# A nanobody against bacterial ADP-ribosylation/crystallin J1

Target, ADP-ribosylation/crystallin J1: MNTTNTKTLYRPVGQAELDLIAASTWRRFPPRLDWQPIFYPVLTEEYAIFIAKQWNTKDPNSGFVGYVLQFDIDADYVQQFPVQNVGGPESLELWVPAEELETFNDQIVGTIQVIYEFRS

Starting nanobody, numbered sequentially rather than by an antibody scheme: QVQLVESGGGLVQAGGSLRLSCAASGSYFFFRVMGWYRQAPGKQRELVAAISIPGGTKYGDFVKGRFTISRGNAKNTVYLQMNSLSVEDTAVYYCAAGYDNFNTDSFSYWGQGTQVTVSS

Predicted starting complex, target first:
Amino acid sequence: MNTTNTKTLYRPVGQAELDLIAASTWRRFPPRLDWQPIFYPVLTEEYAIFIAKQWNTKDPNSGFVGYVLQFDIDADYVQQFPVQNVGGPESLELWVPAEELETFNDQIVGTIQVIYEFRS
Amino acid sequence: QVQLVESGGGLVQAGGSLRLSCAASGSYFFFRVMGWYRQAPGKQRELVAAISIPGGTKYGDFVKGRFTISRGNAKNTVYLQMNSLSVEDTAVYYCAAGYDNFNTDSFSYWGQGTQVTVSS
Repeated sequence: MNTTNTKTLYRPVGQAELDLIAASTWRRFPPRLDWQPIFYPVLTEEYAIFIAKQWNTKDPNSGFVGYVLQFDIDADYVQQFPVQNVGGPESLELWVPAEELETFNDQIVGTIQVIYEFRS
Repeated sequence: QVQLVESGGGLVQAGGSLRLSCAASGSYFFFRVMGWYRQAPGKQRELVAAISIPGGTKYGDFVKGRFTISRGNAKNTVYLQMNSLSVEDTAVYYCAAGYDNFNTDSFSYWGQGTQVTVSS
């Protein structure tokens, strides 16, 4: 019996992005703005929590709230994006070009889940 | 607390060059996006250049190849090389940085600005 091989990823978001994800029935991340060439899913829950607590809750553009999202994605597809260490052992992320985001969304398995909410 | 500090502004003759620098202090984060905006009196603030990790760039249409954004060797350092300057480039130039500001033209962190004045 074949099973889908998936990778679990995370993303810290503010209120505006969360609202758009909800409007997609929890299936798609919204497109990047013209000046935002990279989409940054993260590999560890700890890093997502750190960003949501330390940045999103203090950021007016996020609505002073940080949500940690969790989602699964086709593991074979996501291997094309090398893991990037951007600070410490927990600070692992992927650099997904904005033009790839539509395809990235198509590879998400199941729904995007809110697993934490932080407010300042 | 994170602070962005610009330097390198000043007075320059038309046709000349300047190099602006910006460095973050008080942070151990790698900012995913850093950039430069400018604002002349009576005008709206406009994008000059942005650079992402891993190095994708975007420029305002008025730049027309005259300016180059780059990241420095030091963490969270960005430069703007400005060549072939004209009086229309006179403005306050602001460094900006953020993690992943989904919505709009707002970065989470902004510098105080550095004046660039181009004389004919």

Every structure and every shift in binding described here is computed by a model, not measured.

## The CDR loops against target Trp95, Glu93 and Trp35

The first mutant combines Phe30Arg in CDR1 with Pro54Ala in CDR2. Binder Phe30 lies against target Val86 and Gly87, and Pro54 against target Ile38 and Trp95. The pair ranks level with the start, which remains the incumbent. Arg30 makes a backbone hydrogen bond with Val86 and Ala54 keeps proline's partners, so both patches seem to stay adequately covered.

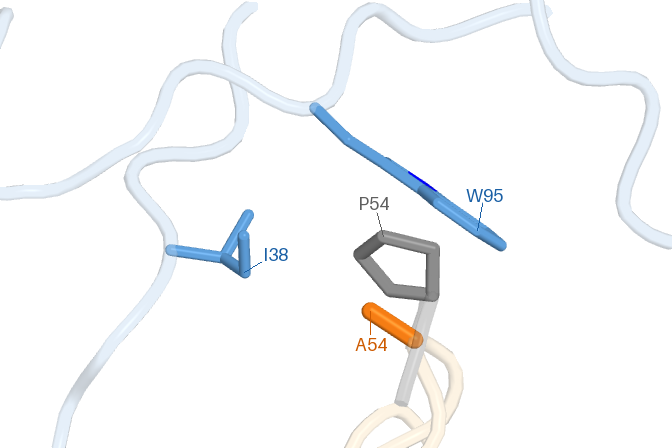
Pro54Ala, with the old side chain in gray, the new one in orange and target Ile38 and Trp95 in blue. Only one of the repeated predictions is pictured each time, with dashes for its possible hydrogen bonds; the text counts only contacts that most of the models share.

Pro54Trp comes with Tyr99Met, which replaces a CDR3 ring resting on target Trp55. Predicted affinity is essentially unchanged. Trp54 additionally reaches target Pro37, and Met99 touches target Ile51 and Trp55, suggesting that these nonpolar surfaces accept other partners.

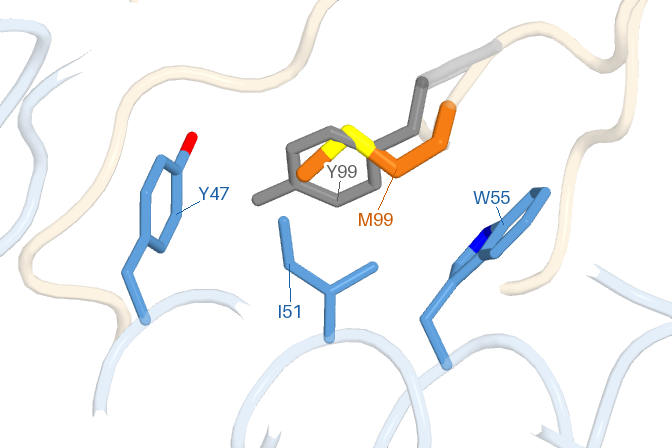
Tyr99Met beside target Tyr47, Ile51 and Trp55.

Pro54Leu alone again replaces the proline on target Ile38 and Trp95. It scores below the incumbent. No reliable pose emerges to explain this, and bulk alone is an unlikely cause, since tryptophan is tolerated in the previous pair.

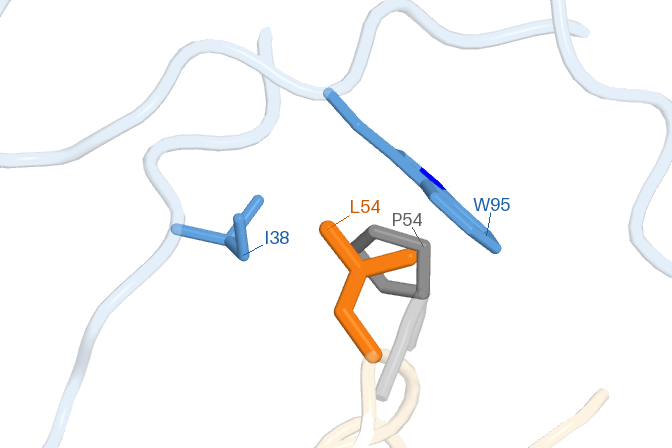
Pro54Leu beside target Ile38 and Trp95.

Arg32Gly removes a CDR1 side chain that leans on target Tyr40 and forms a salt bridge with target Glu93. The mutant is a poorer predicted binder. Its placement is uncertain, but losing the charge pair and loosening the loop are both plausible costs.

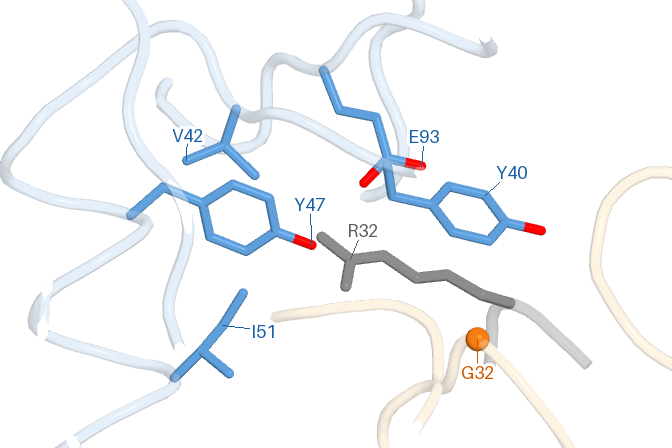
Binder Arg32Gly with target Tyr40, Tyr47 and Glu93.

Pro54Ala returns at the Ile38 and Trp95 patch alongside Asp105Val, in CDR3, where the aspartate only grazes target Trp35. Predicted affinity is higher, and both changes enter the incumbent. Ala54 retains its neighbours, while Val105 and binder Ala50 settle against Trp35. A nonpolar side chain probably suits that indole better than a carboxylate, although neither change is tested alone.

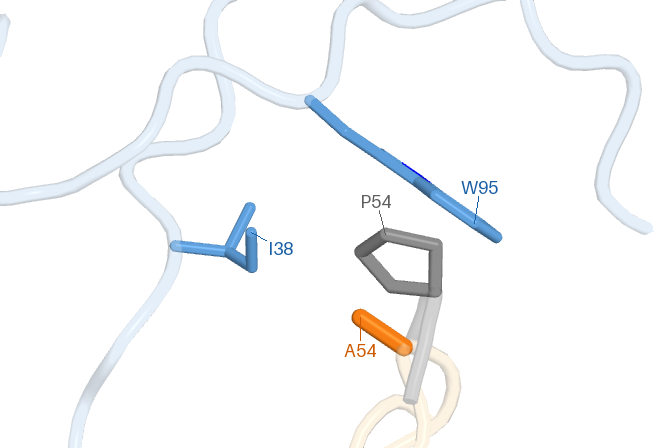
Pro54Ala with target Ile38 and Trp95.

## CDR3 along target Asp59 and Asn61

Binder Ser106 touches target Trp55 and hydrogen-bonds to target Asp59 and Asn61. Changing it with Ser106Thr leaves the ranking about where it was, so serine stays. Threonine keeps both bonds, presumably because it also offers a hydroxyl.

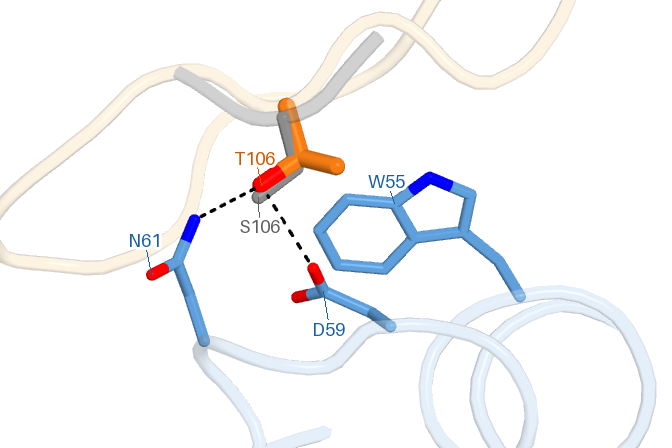
Ser106Thr beside target Trp55, Asp59 and Asn61.

Ser106Gln alters the same serine, together with Asn101Trp. Binder Asn101 bonds to target Asp59 and Ser62 and, through its backbone, to target Arg32 and Gln36. This mutant ranks worse. Trp101 spreads over target Ile51, Trp55 and Asn56 but gives up the Arg32 and Ser62 bonds, while Gln106 scarcely reaches Asp59 or Asn61. Lost polar pairing at either position could be responsible.

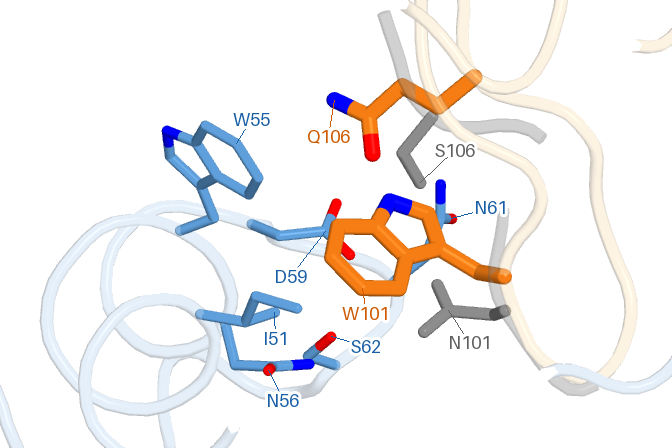
Asn101Trp and Ser106Gln among target Ile51, Trp55, Asp59, Asn61 and Ser62.

Thr104Tyr enlarges a residue that contacts target Asn61 and bonds through its backbone to target Gln36. It scores on a par with the incumbent and is not kept. Tyrosine adds bonds to target Asp59 and the Ser62 backbone, perhaps offset by binder Ser106 losing its bond to Asn61.

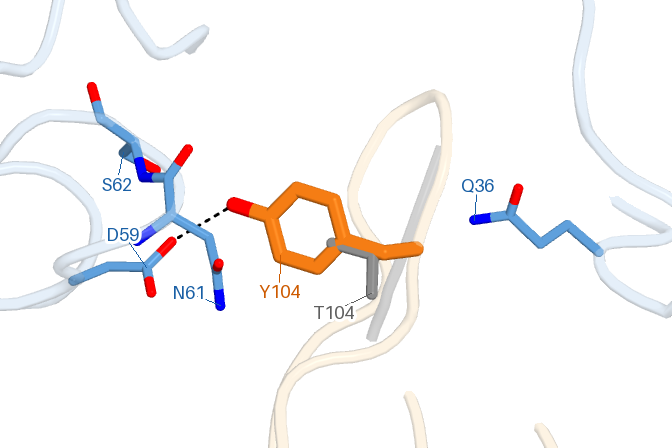
Thr104Tyr with target Gln36, Asp59, Asn61 and Ser62.

## CDR1 beside target Trp55 and Phe50

Phe31Ala trims a ring that has no consistent target contact. The result is a better predicted binder and becomes the incumbent. Ala31 now meets target Trp55, as do binder Val2 and Ala97. Removing the bulk likely lets the nanobody close around that tryptophan.

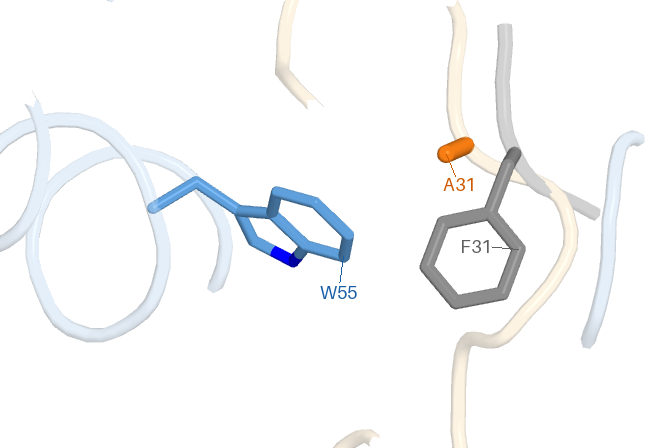
Phe31Ala beside target Trp55.

Tyr28Leu replaces a ring lying on target Phe50. Predicted affinity hardly moves, and tyrosine stays. Leu28 only brushes Trp55, but binder Phe30 moves onto target Tyr47, Phe50 and Ile51, which may compensate.

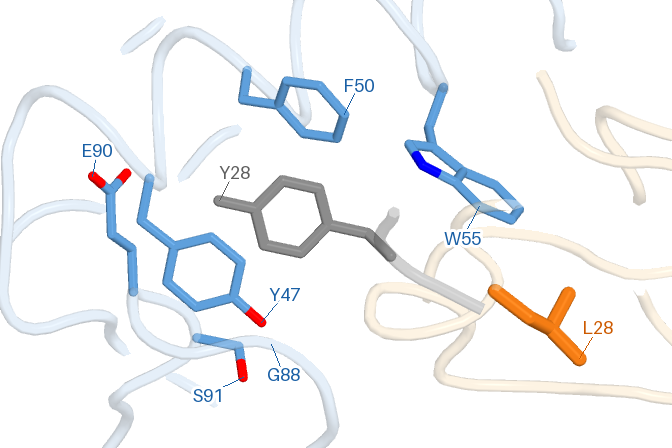
Tyr28Leu near target Tyr47, Phe50 and Trp55.

## CDR3 at target Asn61 and Pro30

Ser106Asn changes the serine that now bonds to target Asp59 and rests against target Asn61. Predicted affinity is far lower. Asparagine touches both but bonds to Asn61 instead of Asp59. Threonine keeps the Asp59 bond whereas both amides lose it, so a short hydroxyl side chain appears to matter, though the contacts hardly explain so large a drop.

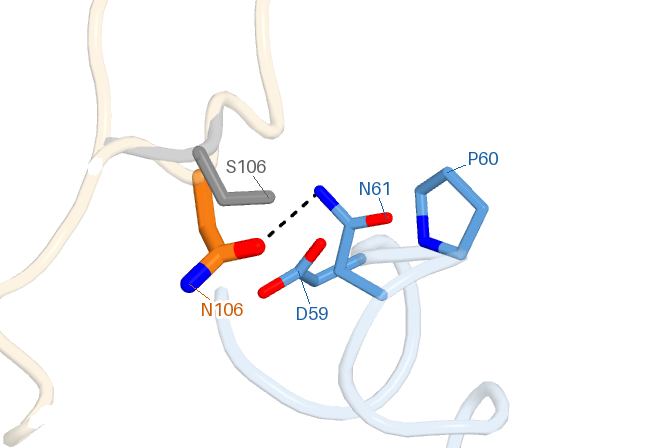
Ser106Asn beside target Asp59, Pro60 and Asn61.

Phe102Leu shrinks a side chain set among target Ala16, Glu17, Leu20 and Pro30. The two designs rank about equally, and phenylalanine is retained. Leucine trades Ala16 and Leu20 for target Arg32, suggesting that this site does not require an aromatic ring.

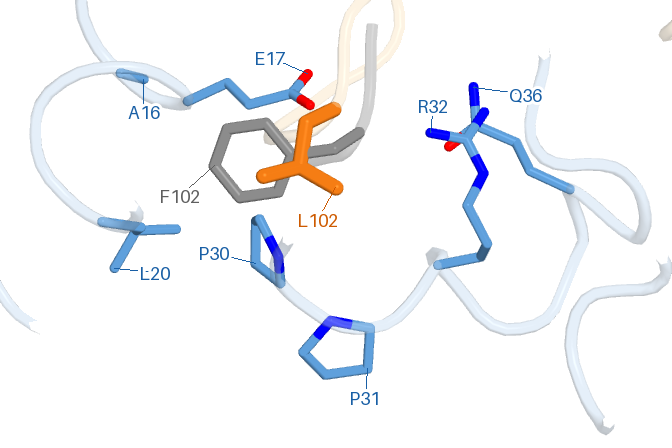
Phe102Leu among target Ala16, Glu17, Leu20, Pro30 and Arg32.

## The charges around target Tyr40

Binder Arg32 touches target Tyr40 and Val86, bonds to Tyr47 and pairs with Glu93. The Arg32Lys mutant scores above the incumbent and replaces it. Lysine keeps just the Tyr40 contact and the Glu93 salt bridge. Taken with glycine, this suggests that the positive charge matters, but the contacts do not show why lysine is preferred.

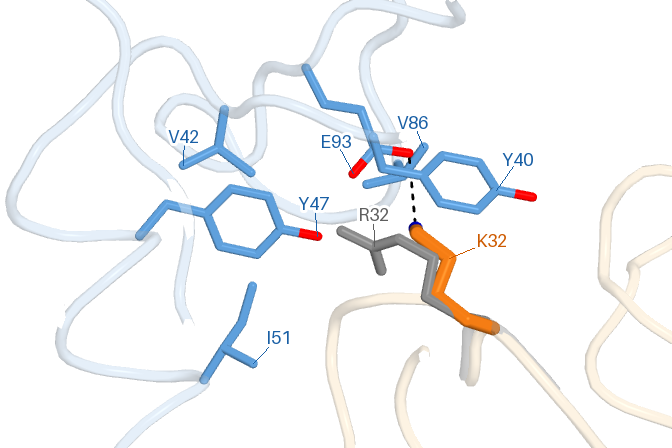
Binder Arg32Lys with target Tyr40, Tyr47, Val86 and Glu93.

Asp100Gly removes a CDR3 carboxylate that forms salt bridges with target Arg11 and Arg32 and lies against target Tyr40. It ranks worse. Glycine makes only a glancing contact with target Gln36, and leaving both arginines without this partner is the likely cost.

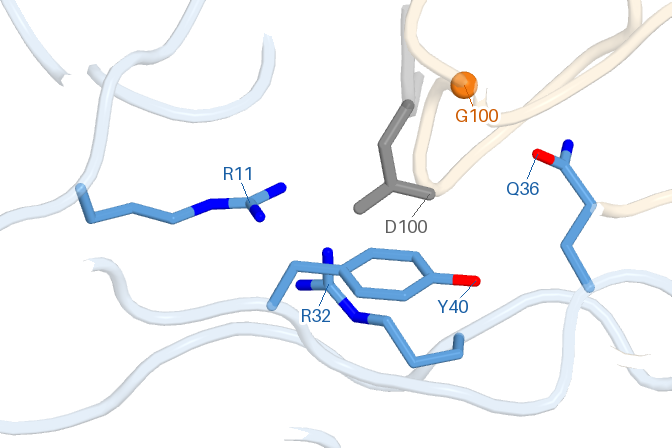
Asp100Gly with target Arg11, Arg32, Gln36 and Tyr40.

Asp100Tyr puts a ring in place of the same bridging aspartate. This one scores far below the incumbent. Tyr100 contacts target Gln36 and Tyr40 without either salt bridge, and binder Val2 and Ala97 leave target Trp55. Its bulk may disturb the wider fit on top of the lost charge.

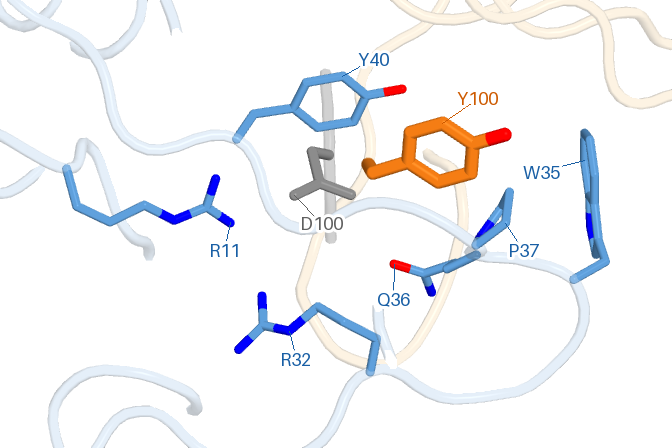
Asp100Tyr among target Arg11, Arg32, Gln36 and Tyr40.

## CDR1 between target Val86 and Trp55

Phe29Glu introduces a charge where the ring contacts target Tyr47, Phe50, Trp55 and Val86. It ranks better and is carried forward. Glu29 touches only Val86 and forms no salt bridge, while binder Phe30 gains Trp55. Perhaps the adjacent phenylalanines compete for one hydrophobic patch, which a single ring fills more comfortably.

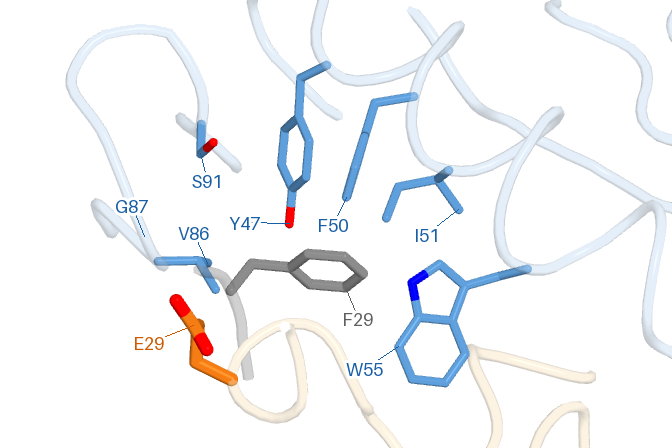
Phe29Glu near target Tyr47, Phe50, Trp55 and Val86.

Ala31Leu enlarges the residue sitting against target Trp55. Predicted affinity is lower, so alanine stays. Leu31 finds no stable partner, and binder Val2 and Phe30 both lose Trp55. As with phenylalanine here, a large side chain seems to obstruct close approach.

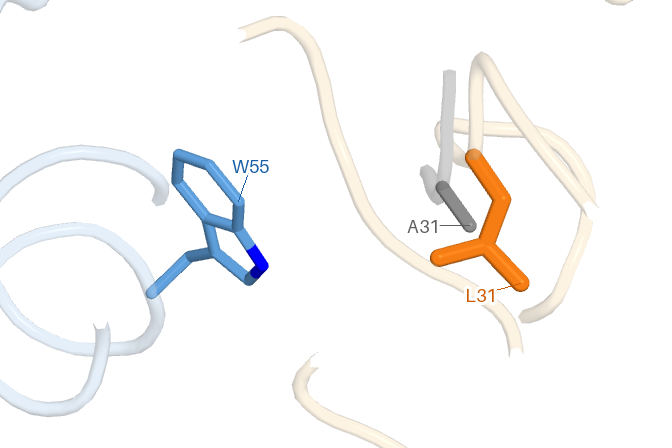
Ala31Leu beside target Trp55.

## The whole interface

The best design carries Phe29Glu, Phe31Ala, Arg32Lys, Pro54Ala and Asp105Val. It ranks far better than the start, and its interface is predicted with confidence.

Its sequence: QVQLVESGGGLVQAGGSLRLSCAASGSYEFAKVMGWYRQAPGKQRELVAAISIAGGTKYGDFVKGRFTISRGNAKNTVYLQMNSLSVEDTAVYYCAAGYDNFNTVSFSYWGQGTQVTVSS

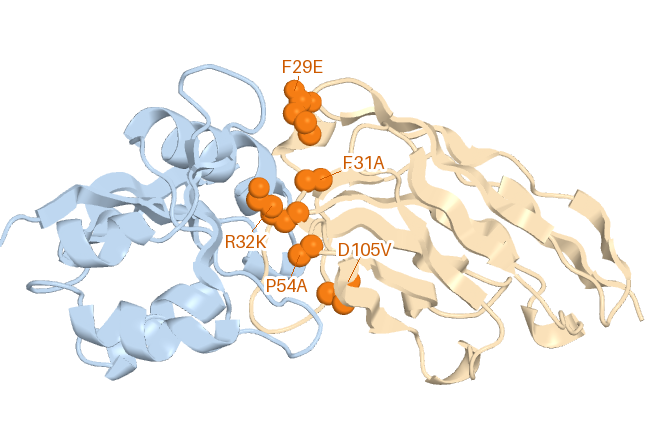
The final complex, with the target in pale blue, the binder in pale orange and the side chains that differ from the start as orange spheres.

The predictions favor a close nonpolar fit around target Trp55. In the best design, binder Phe30 covers that residue along with target Tyr47, Phe50 and Ile51, flanked by a small alanine at 31 and by glutamate rather than another ring at 29. Valine at binder 105 against target Trp35 is also favored, at least together with alanine at 54. Binder 102 accepts either phenylalanine or leucine.

Among the polar positions, the predictions favor a positive residue at binder 32 for target Glu93, with lysine ahead of arginine. They also favor aspartate at binder 100, facing target Arg11 and Arg32, and serine or threonine at binder 106 for target Asp59.

The choices to avoid in the binder are bulky side chains at 31, leucine at 54, amides at 106 and removal of the charge at 32 or 100. Extra contacts alone do not reliably raise predicted affinity against this target.